# Designing a minibinder for a bacterial ABM domain

The site on this bacterial ABM domain-containing protein poses a problem of mixed chemistry. Nonpolar side chains from its helices and strands lie among arginines, acidic residues and exposed backbone. A binder has to cover the greasy surface while leaving nearby polar groups with a partner or with access to water.

Target sequence: MSKVFIRYKVRSEKVETNIKLLRAFFEELAVENRPELTYMAYQLEDRQSFVHLVNSAKDARAFAHLPSYRKFRDTLAARCIDAPEMCGIELIGAFGQSDPKGIAHFK

Starting minibinder, 76 residues: MTLLEIVERAVKHSPRSRPGRRLLRLAREYPDDPDRFLEAADYWYDTADDLDFLEANQLFFMIGWALVLIRERRAQ

Predicted complex (target, then binder):
């Protein structure tokens, strides 16, 4: 099982582009229906920083082939102010709803 | 900024990870040849069978940031 934390900050003029690329990725994920994958992406209060929390039970590379994910990933470094942070994380505890679509329902 | 310094910045969040350690080693092997460094790093990313999801993405983004800094150095 792979659990990953991702944090990065994008240049102000690239924020809209980053959000558009993420939205395209999540639209593609919704079509694919991957029950073993939980993927959450957040924009922080500074509006330029983003956090991704990714949890995959198996076959963690399965979504990485998606065209929208490749486009997001392949261009990310060029949008960033500094090196993206990416590290493994461990779940210590969880509480809440069983519906991970909460991010998508905030529209 | 030396190539080693560039790579140190690119791997700074996970320097002890397998991708971080290997990129630092490559920077030491090719200290005056950033094109050779990039070629070796890209070859490993493209051909490695044993990187898990975390490691593959770490490597990809580390190479990406190193490339940004190498290009910035050349533009100076």
């Amino acid at each position: 099982m792979s659990k990953v934390f991702i944090r990065y900050k994008v240049r102000s003029e690239k924020v809209e582009t980053n959000i558009k690329l993420l939205r395209a990725f999540f639209e593609e994920l919704a079509v694919e229906n991957r029950p073993e994958l939980t993927y959450m992406a957040y924009q922080l209060e500074d509006r330029q920083s983003f956090v991704h929390l990714v949890n995959s039970a198996k076959d963690a590379r399965a979504f990485a082939h998606l065209p929208s994910y490749r486009k997001f990933r392949d261009t990310l470094a060029a949008r960033c102010i500094d090196a993206p942070e990416m590290c493994g994380i461990e779940l210590i505890g969880a509480f809440g709803q069983s519906d991970p679509k909460g991010i998508a329902h905030f529209k | 900024m030396t190539l080693l310094e560039i790579v140190e910045r690119a791997v700074k969040h996970s320097p002890r990870s397998r991708p971080g350690r290997r990129l630092l080693r490559l920077a030491r092997e090719y200290p005056d040849d950033p094109d050779r460094f990039l070629e070796a790093a890209d070859y490993w990313y493209d051909t490695a069978d044993d990187l898990d999801f975390l490691e593959a993405n770490q490597l990809f983004f580390m190479i990406g940031w190193a490339l940004v800094l190498i290009r910035e150095r050349r533009a100076q």

All structures here are computed, and every gain, loss or lack of change in affinity is an estimate rather than a measurement. Each variant is made from, and compared with, the best design so far, called the template. Mutations always refer to the binder.

## L4E

L4E leaves predicted affinity about the same. Position 4, in the binder's first helix, makes no steady contact with the target as leucine or as glutamate, so the new charge has no evident partner there. The template keeps Leu4.

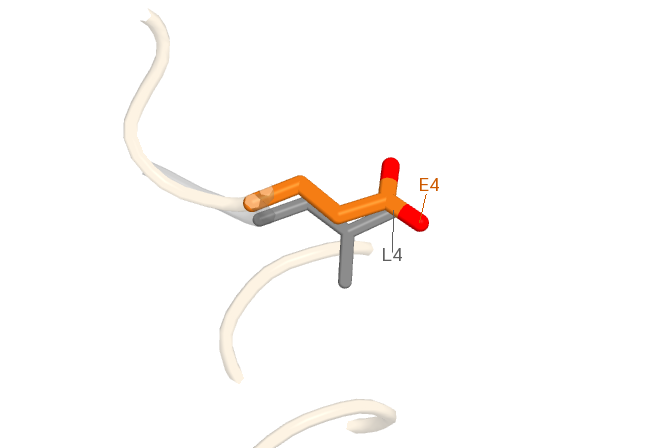
L4E, with the old side chain in gray and the new in orange; no target residue, blue in these close-ups, is near enough to be drawn. In every panel, a dashed line is a polar contact in that particular model; the discussion ignores those that don't recur across predictions.

## L67K

With L67K, predicted affinity increases greatly. Neither leucine nor lysine at this position in helix 4 touches the target steadily, so the contacts do not explain the gain. Replacing a nonpolar group with a charge may act indirectly, through solvation or overall electrostatics. This variant becomes the template.

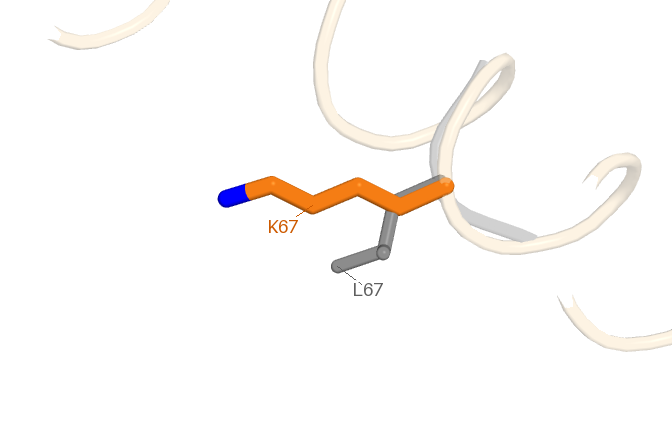
L67K, with no target residue close enough to be shown.

## A10T

A10T makes no appreciable difference to predicted affinity. Alanine and the slightly larger threonine both only graze target Ala83 from helix 1. Binder Phe61 loses its packing on target Pro84, apparently at little cost. Ala10 stays.

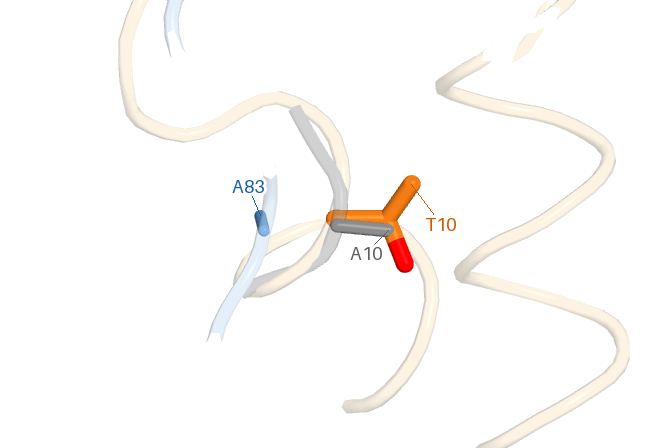
A10T beside target Ala83.

## Q58F

Predicted affinity decreases sharply with Q58F. Gln58, in helix 4, packs against target Met86 and hydrogen-bonds to its backbone. Phenylalanine lies against Met86 and Cys87 but cannot form that bond. Binder Leu54 also trades target Met86 for Gly88, and Phe61 leaves target Pro84. The ring probably crowds its neighbors while covering a polar strand edge. Gln58 is retained.

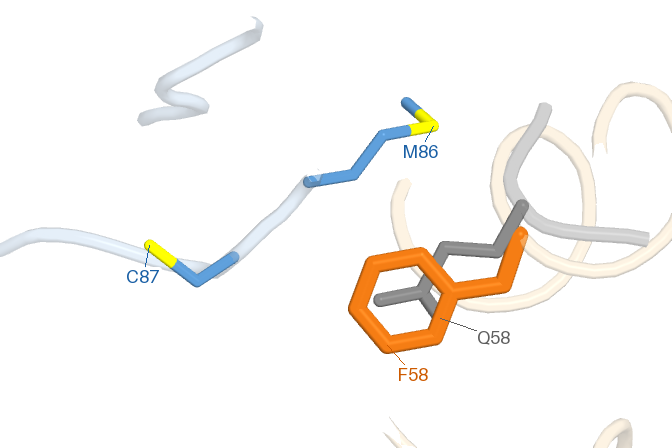
Q58F with target Met86 and Cys87.

## F60Q

F60Q decreases predicted affinity. Phe60, in helix 4, rests on target Arg73 and Asp74, while glutamine keeps the Arg73 packing and hydrogen-bonds to Asp74. An aromatic face suits the long side chain and flat charged head of arginine, and an exposed hydrogen bond seems a poor substitute. The template is unchanged.

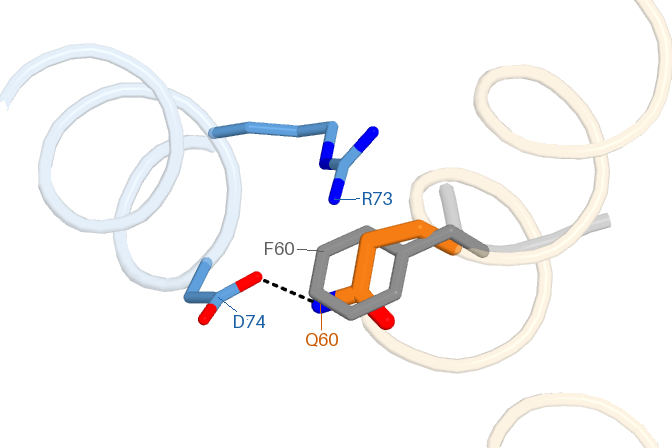
F60Q next to target Arg73 and Asp74.

## H13D

H13D brings a large decrease in predicted affinity. From a binder loop, His13 hydrogen-bonds to the backbone of target Ala83 and packs on Ala83 and Glu85. Aspartate only brushes Pro84 and Glu85, and binder Gln58 loses its bond to the target's Met86 backbone. New contacts from binder Ala48 and Phe53 do not make up the difference. The likely cost is losing a ring and a hydrogen-bond donor while placing negative charge near Glu85. His13 remains.

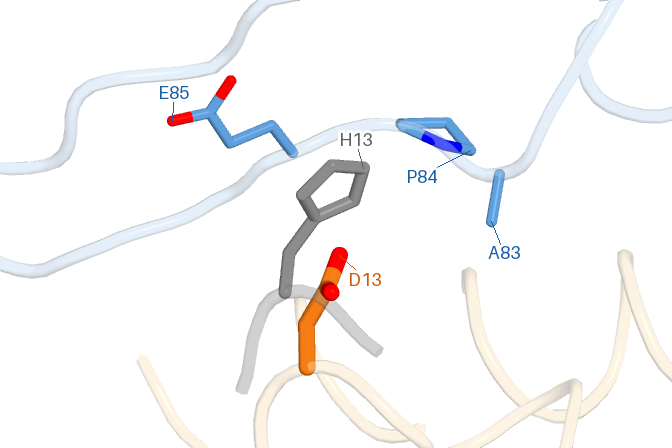
H13D with target Ala83, Pro84 and Glu85.

## D52K

Predicted affinity holds steady with D52K. Neither side chain at this loop position has a lasting target contact, which may be why even a charge reversal goes unnoticed. The mutation is not carried forward.

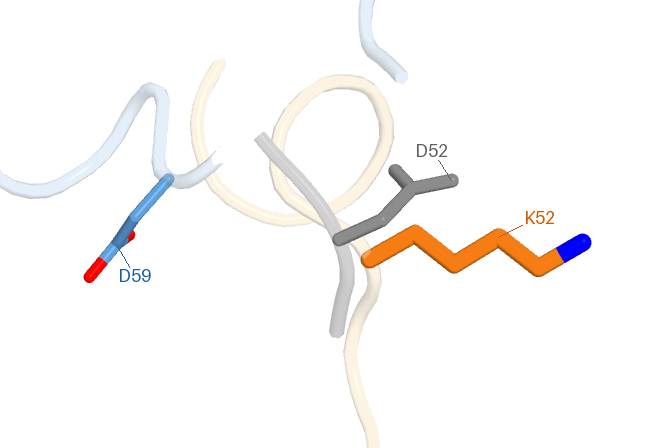
D52K and target Asp59.

## G64I

For G64I, predicted affinity decreases steeply. Gly64, in helix 4, sits just within reach of target Ala77, and isoleucine packs against that residue. Added contact need not mean a better fit: a branched side chain probably takes up room that the binder and target helices need to approach each other. Gly64 is kept.

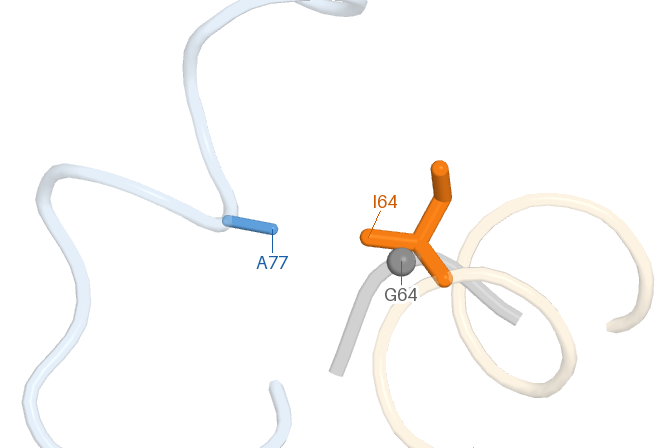
G64I facing target Ala77.

## F53M

F53M has little effect on predicted affinity. Phe53, in helix 4, packs on target Ser2, Val4 and Phe63. Methionine keeps these partners and also reaches Ser56 and Ala60, suggesting that a flexible nonpolar chain fills this patch about as well as a ring. Phe53 stays in the template.

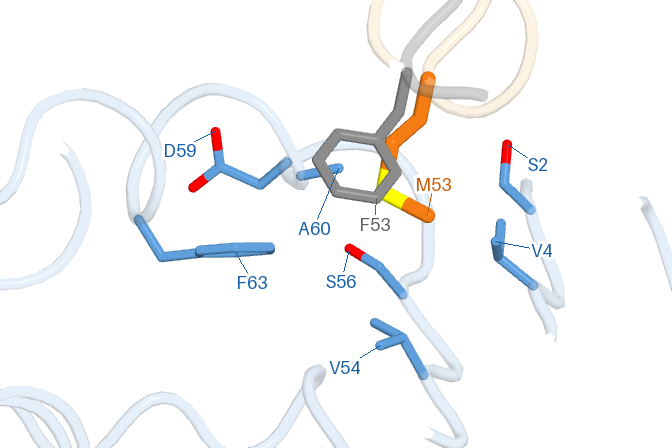
F53M among target Ser2, Val4, Val54, Ser56, Asp59, Ala60 and Phe63.

## N57Q

N57Q is neutral for predicted affinity. Asn57, in helix 4, hydrogen-bonds to target Tyr69 and packs on Met86. The longer glutamine preserves the bond but gives up the packing, so either amide seems adequate. Asn57 is retained.

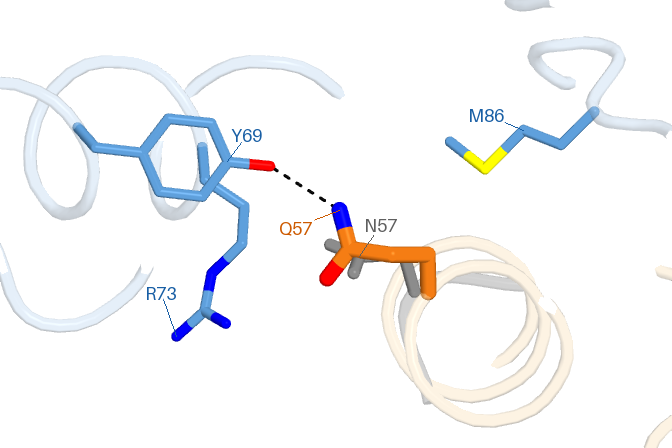
N57Q with target Tyr69, Arg73 and Met86.

## F60D

F60D decreases predicted affinity by a wide margin. Aspartate replaces the ring's packing on target Arg73 and Asp74 with a salt bridge to Arg73. That arginine also exchanges its hydrogen bond with binder Tyr45 for one with Asn57. As with glutamine, a polar interaction appears unable to replace the aromatic surface, and a negative charge near Asp74 may add to the penalty. Phe60 stays.

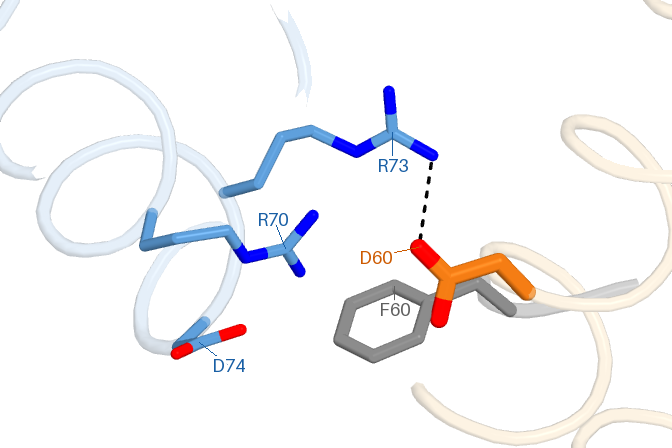
F60D near target Arg70, Arg73 and Asp74.

## V68F

A large decrease in predicted affinity follows V68F. Val68, in helix 4, packs on target Ala77. Phenylalanine extends the contact to Ala78, while binder Phe53 gains target Val54 and Phe61 loses target Pro84. Much as at position 64, bulk opposite Ala77 may hinder close seating of the helix. The variant is set aside.

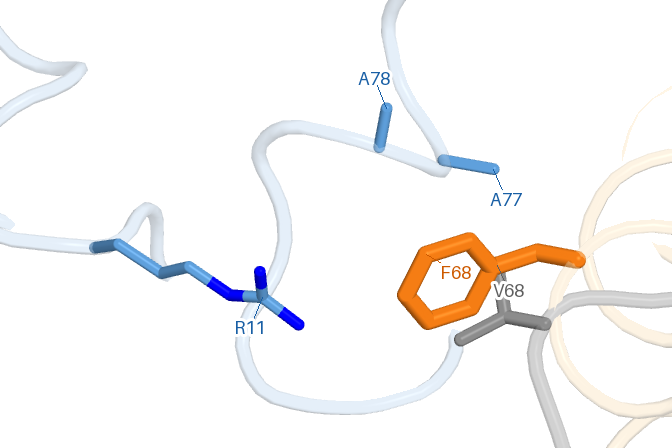
V68F with target Arg11, Ala77 and Ala78.

## V68P

Predicted affinity decreases with V68P. Proline makes only glancing contact with target Asp74 and Ala77, and the binder shifts its pose. Binder Tyr45 moves from target Arg73 to Arg61 and Lys12 gains packing on target Asp82, while His13 and Asn57 lose packing on target Ala83 and Met86, respectively. Proline lacks a backbone NH and may distort helix 4. The template keeps Val68.

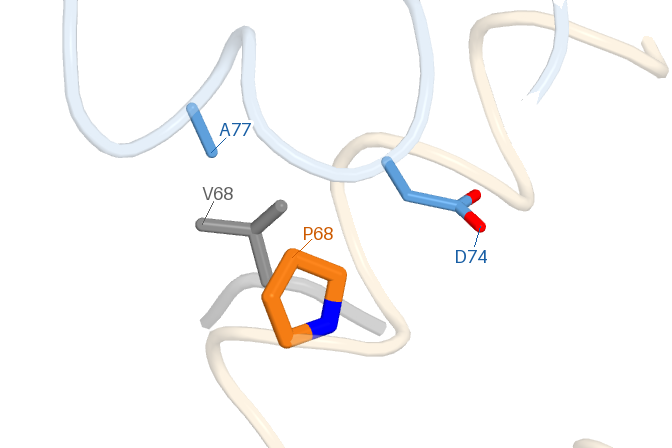
V68P near target Asp74 and Ala77, with the old binder laid onto the new pose.

## L54H

With L54H, predicted affinity decreases substantially. Leu54, in helix 4, packs on target Val4, Met86 and Cys87. Histidine loses Val4 but reaches Gly88 and hydrogen-bonds to its backbone, and binder Phe61 comes off target Pro84. The new bond probably does not repay the cost of putting a polar ring on a largely nonpolar patch. Leu54 remains.

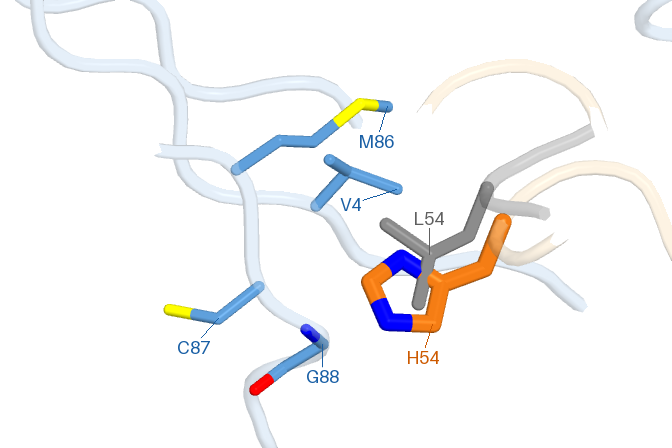
L54H against target Val4, Met86, Cys87 and Gly88.

## V68G

V68G increases predicted affinity. Valine's packing on target Ala77 gives way to faint contact with Asp74 and Ala77, and the pose shifts. Binder Tyr45 packs on target Arg61, and the backbones of Tyr45 and Ala48 hydrogen-bond to that arginine. In exchange, Tyr45 loses its bond to target Arg73, Asn57 its packing on target Met86, and Gln58 its bond to the Met86 backbone.

Removing the side chain may let the binder settle into a better overall fit. Proline produces some of the same changes yet fares worse, perhaps because its ring constrains the helix. This variant becomes the template.

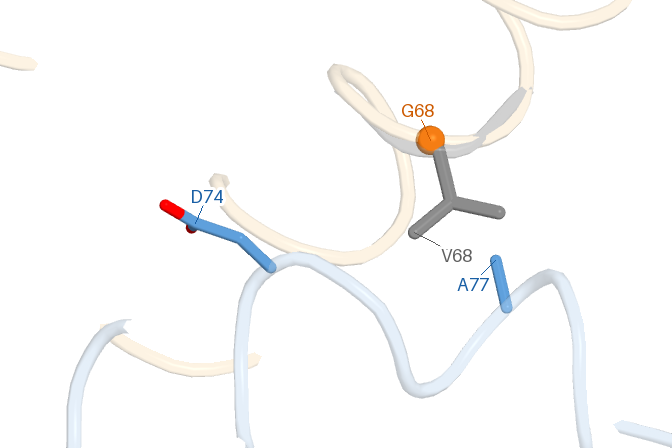
V68G near target Asp74 and Ala77, with the old binder superimposed on the new pose.

## W65F

Predicted affinity is essentially unchanged by W65F. Trp65, in helix 4, lies across target Leu76, Ala77, Cys80, Asp82, Ala83 and Pro84. Phenylalanine keeps all but Leu76, and binder Leu69 gains packing on Ala77. The smaller ring appears to cover enough of this surface. The template keeps Trp65.

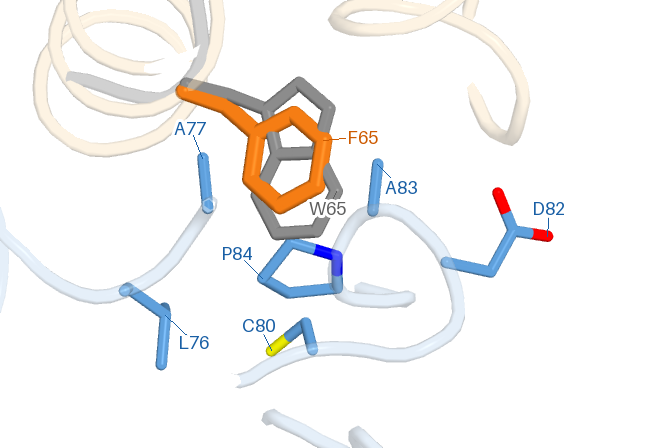
W65F with target Leu76, Ala77, Cys80, Asp82, Ala83 and Pro84.

## The L67K/V68G design

The best design overall carries L67K/V68G. Its predicted affinity is greatly increased over the start, and its interface is modelled with confidence.

Final sequence: MTLLEIVERAVKHSPRSRPGRRLLRLAREYPDDPDRFLEAADYWYDTADDLDFLEANQLFFMIGWAKGLIRERRAQ

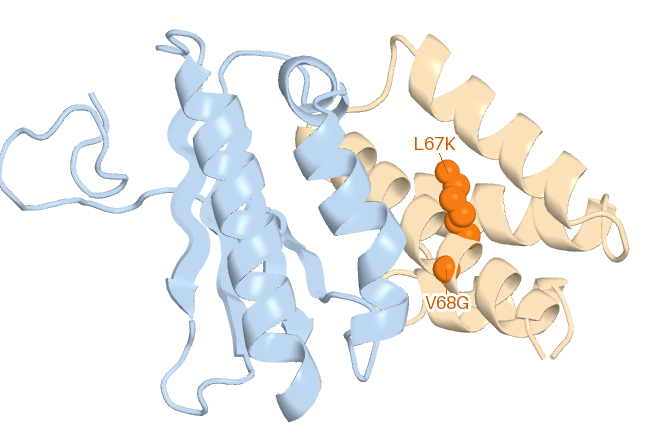
The final complex, with the target in pale blue, the binder in pale orange and the side chains that differ from the start as orange spheres.

## What this target wants from a binder

The predictions favor an interface carried by nonpolar and aromatic side chains on binder helix 4. Position 53 takes phenylalanine or methionine against target Val4 and Phe63, and position 54 prefers leucine to histidine against Val4 and Met86. Phe60 outperforms both polar replacements beside target Arg73, and position 65 accepts tryptophan or phenylalanine. Phe61, never mutated, packs on target Tyr69, Phe72, Arg73, Leu76 and Met86 in the final model.

Among polar residues, the predictions favor His13 at the target's Ala83 backbone, either amide at 57, and glutamine over phenylalanine at 58, although the final pose does without the Gln58 hydrogen bond. Binder Lys12 and Asp46 form modelled salt bridges with target Asp82 and Arg70, neither tested by mutation. Lysine is favored at 67 for reasons that remain unclear, especially as it ends up near the like charge of target Arg73.

Opposite target Ala77, glycine is the preferred residue among those tried at 64 and 68. The predictions argue against bulk at either position, proline at 68, aspartate at 13, and giving up nonpolar packing at 54 or 60 for a hydrogen bond or salt bridge.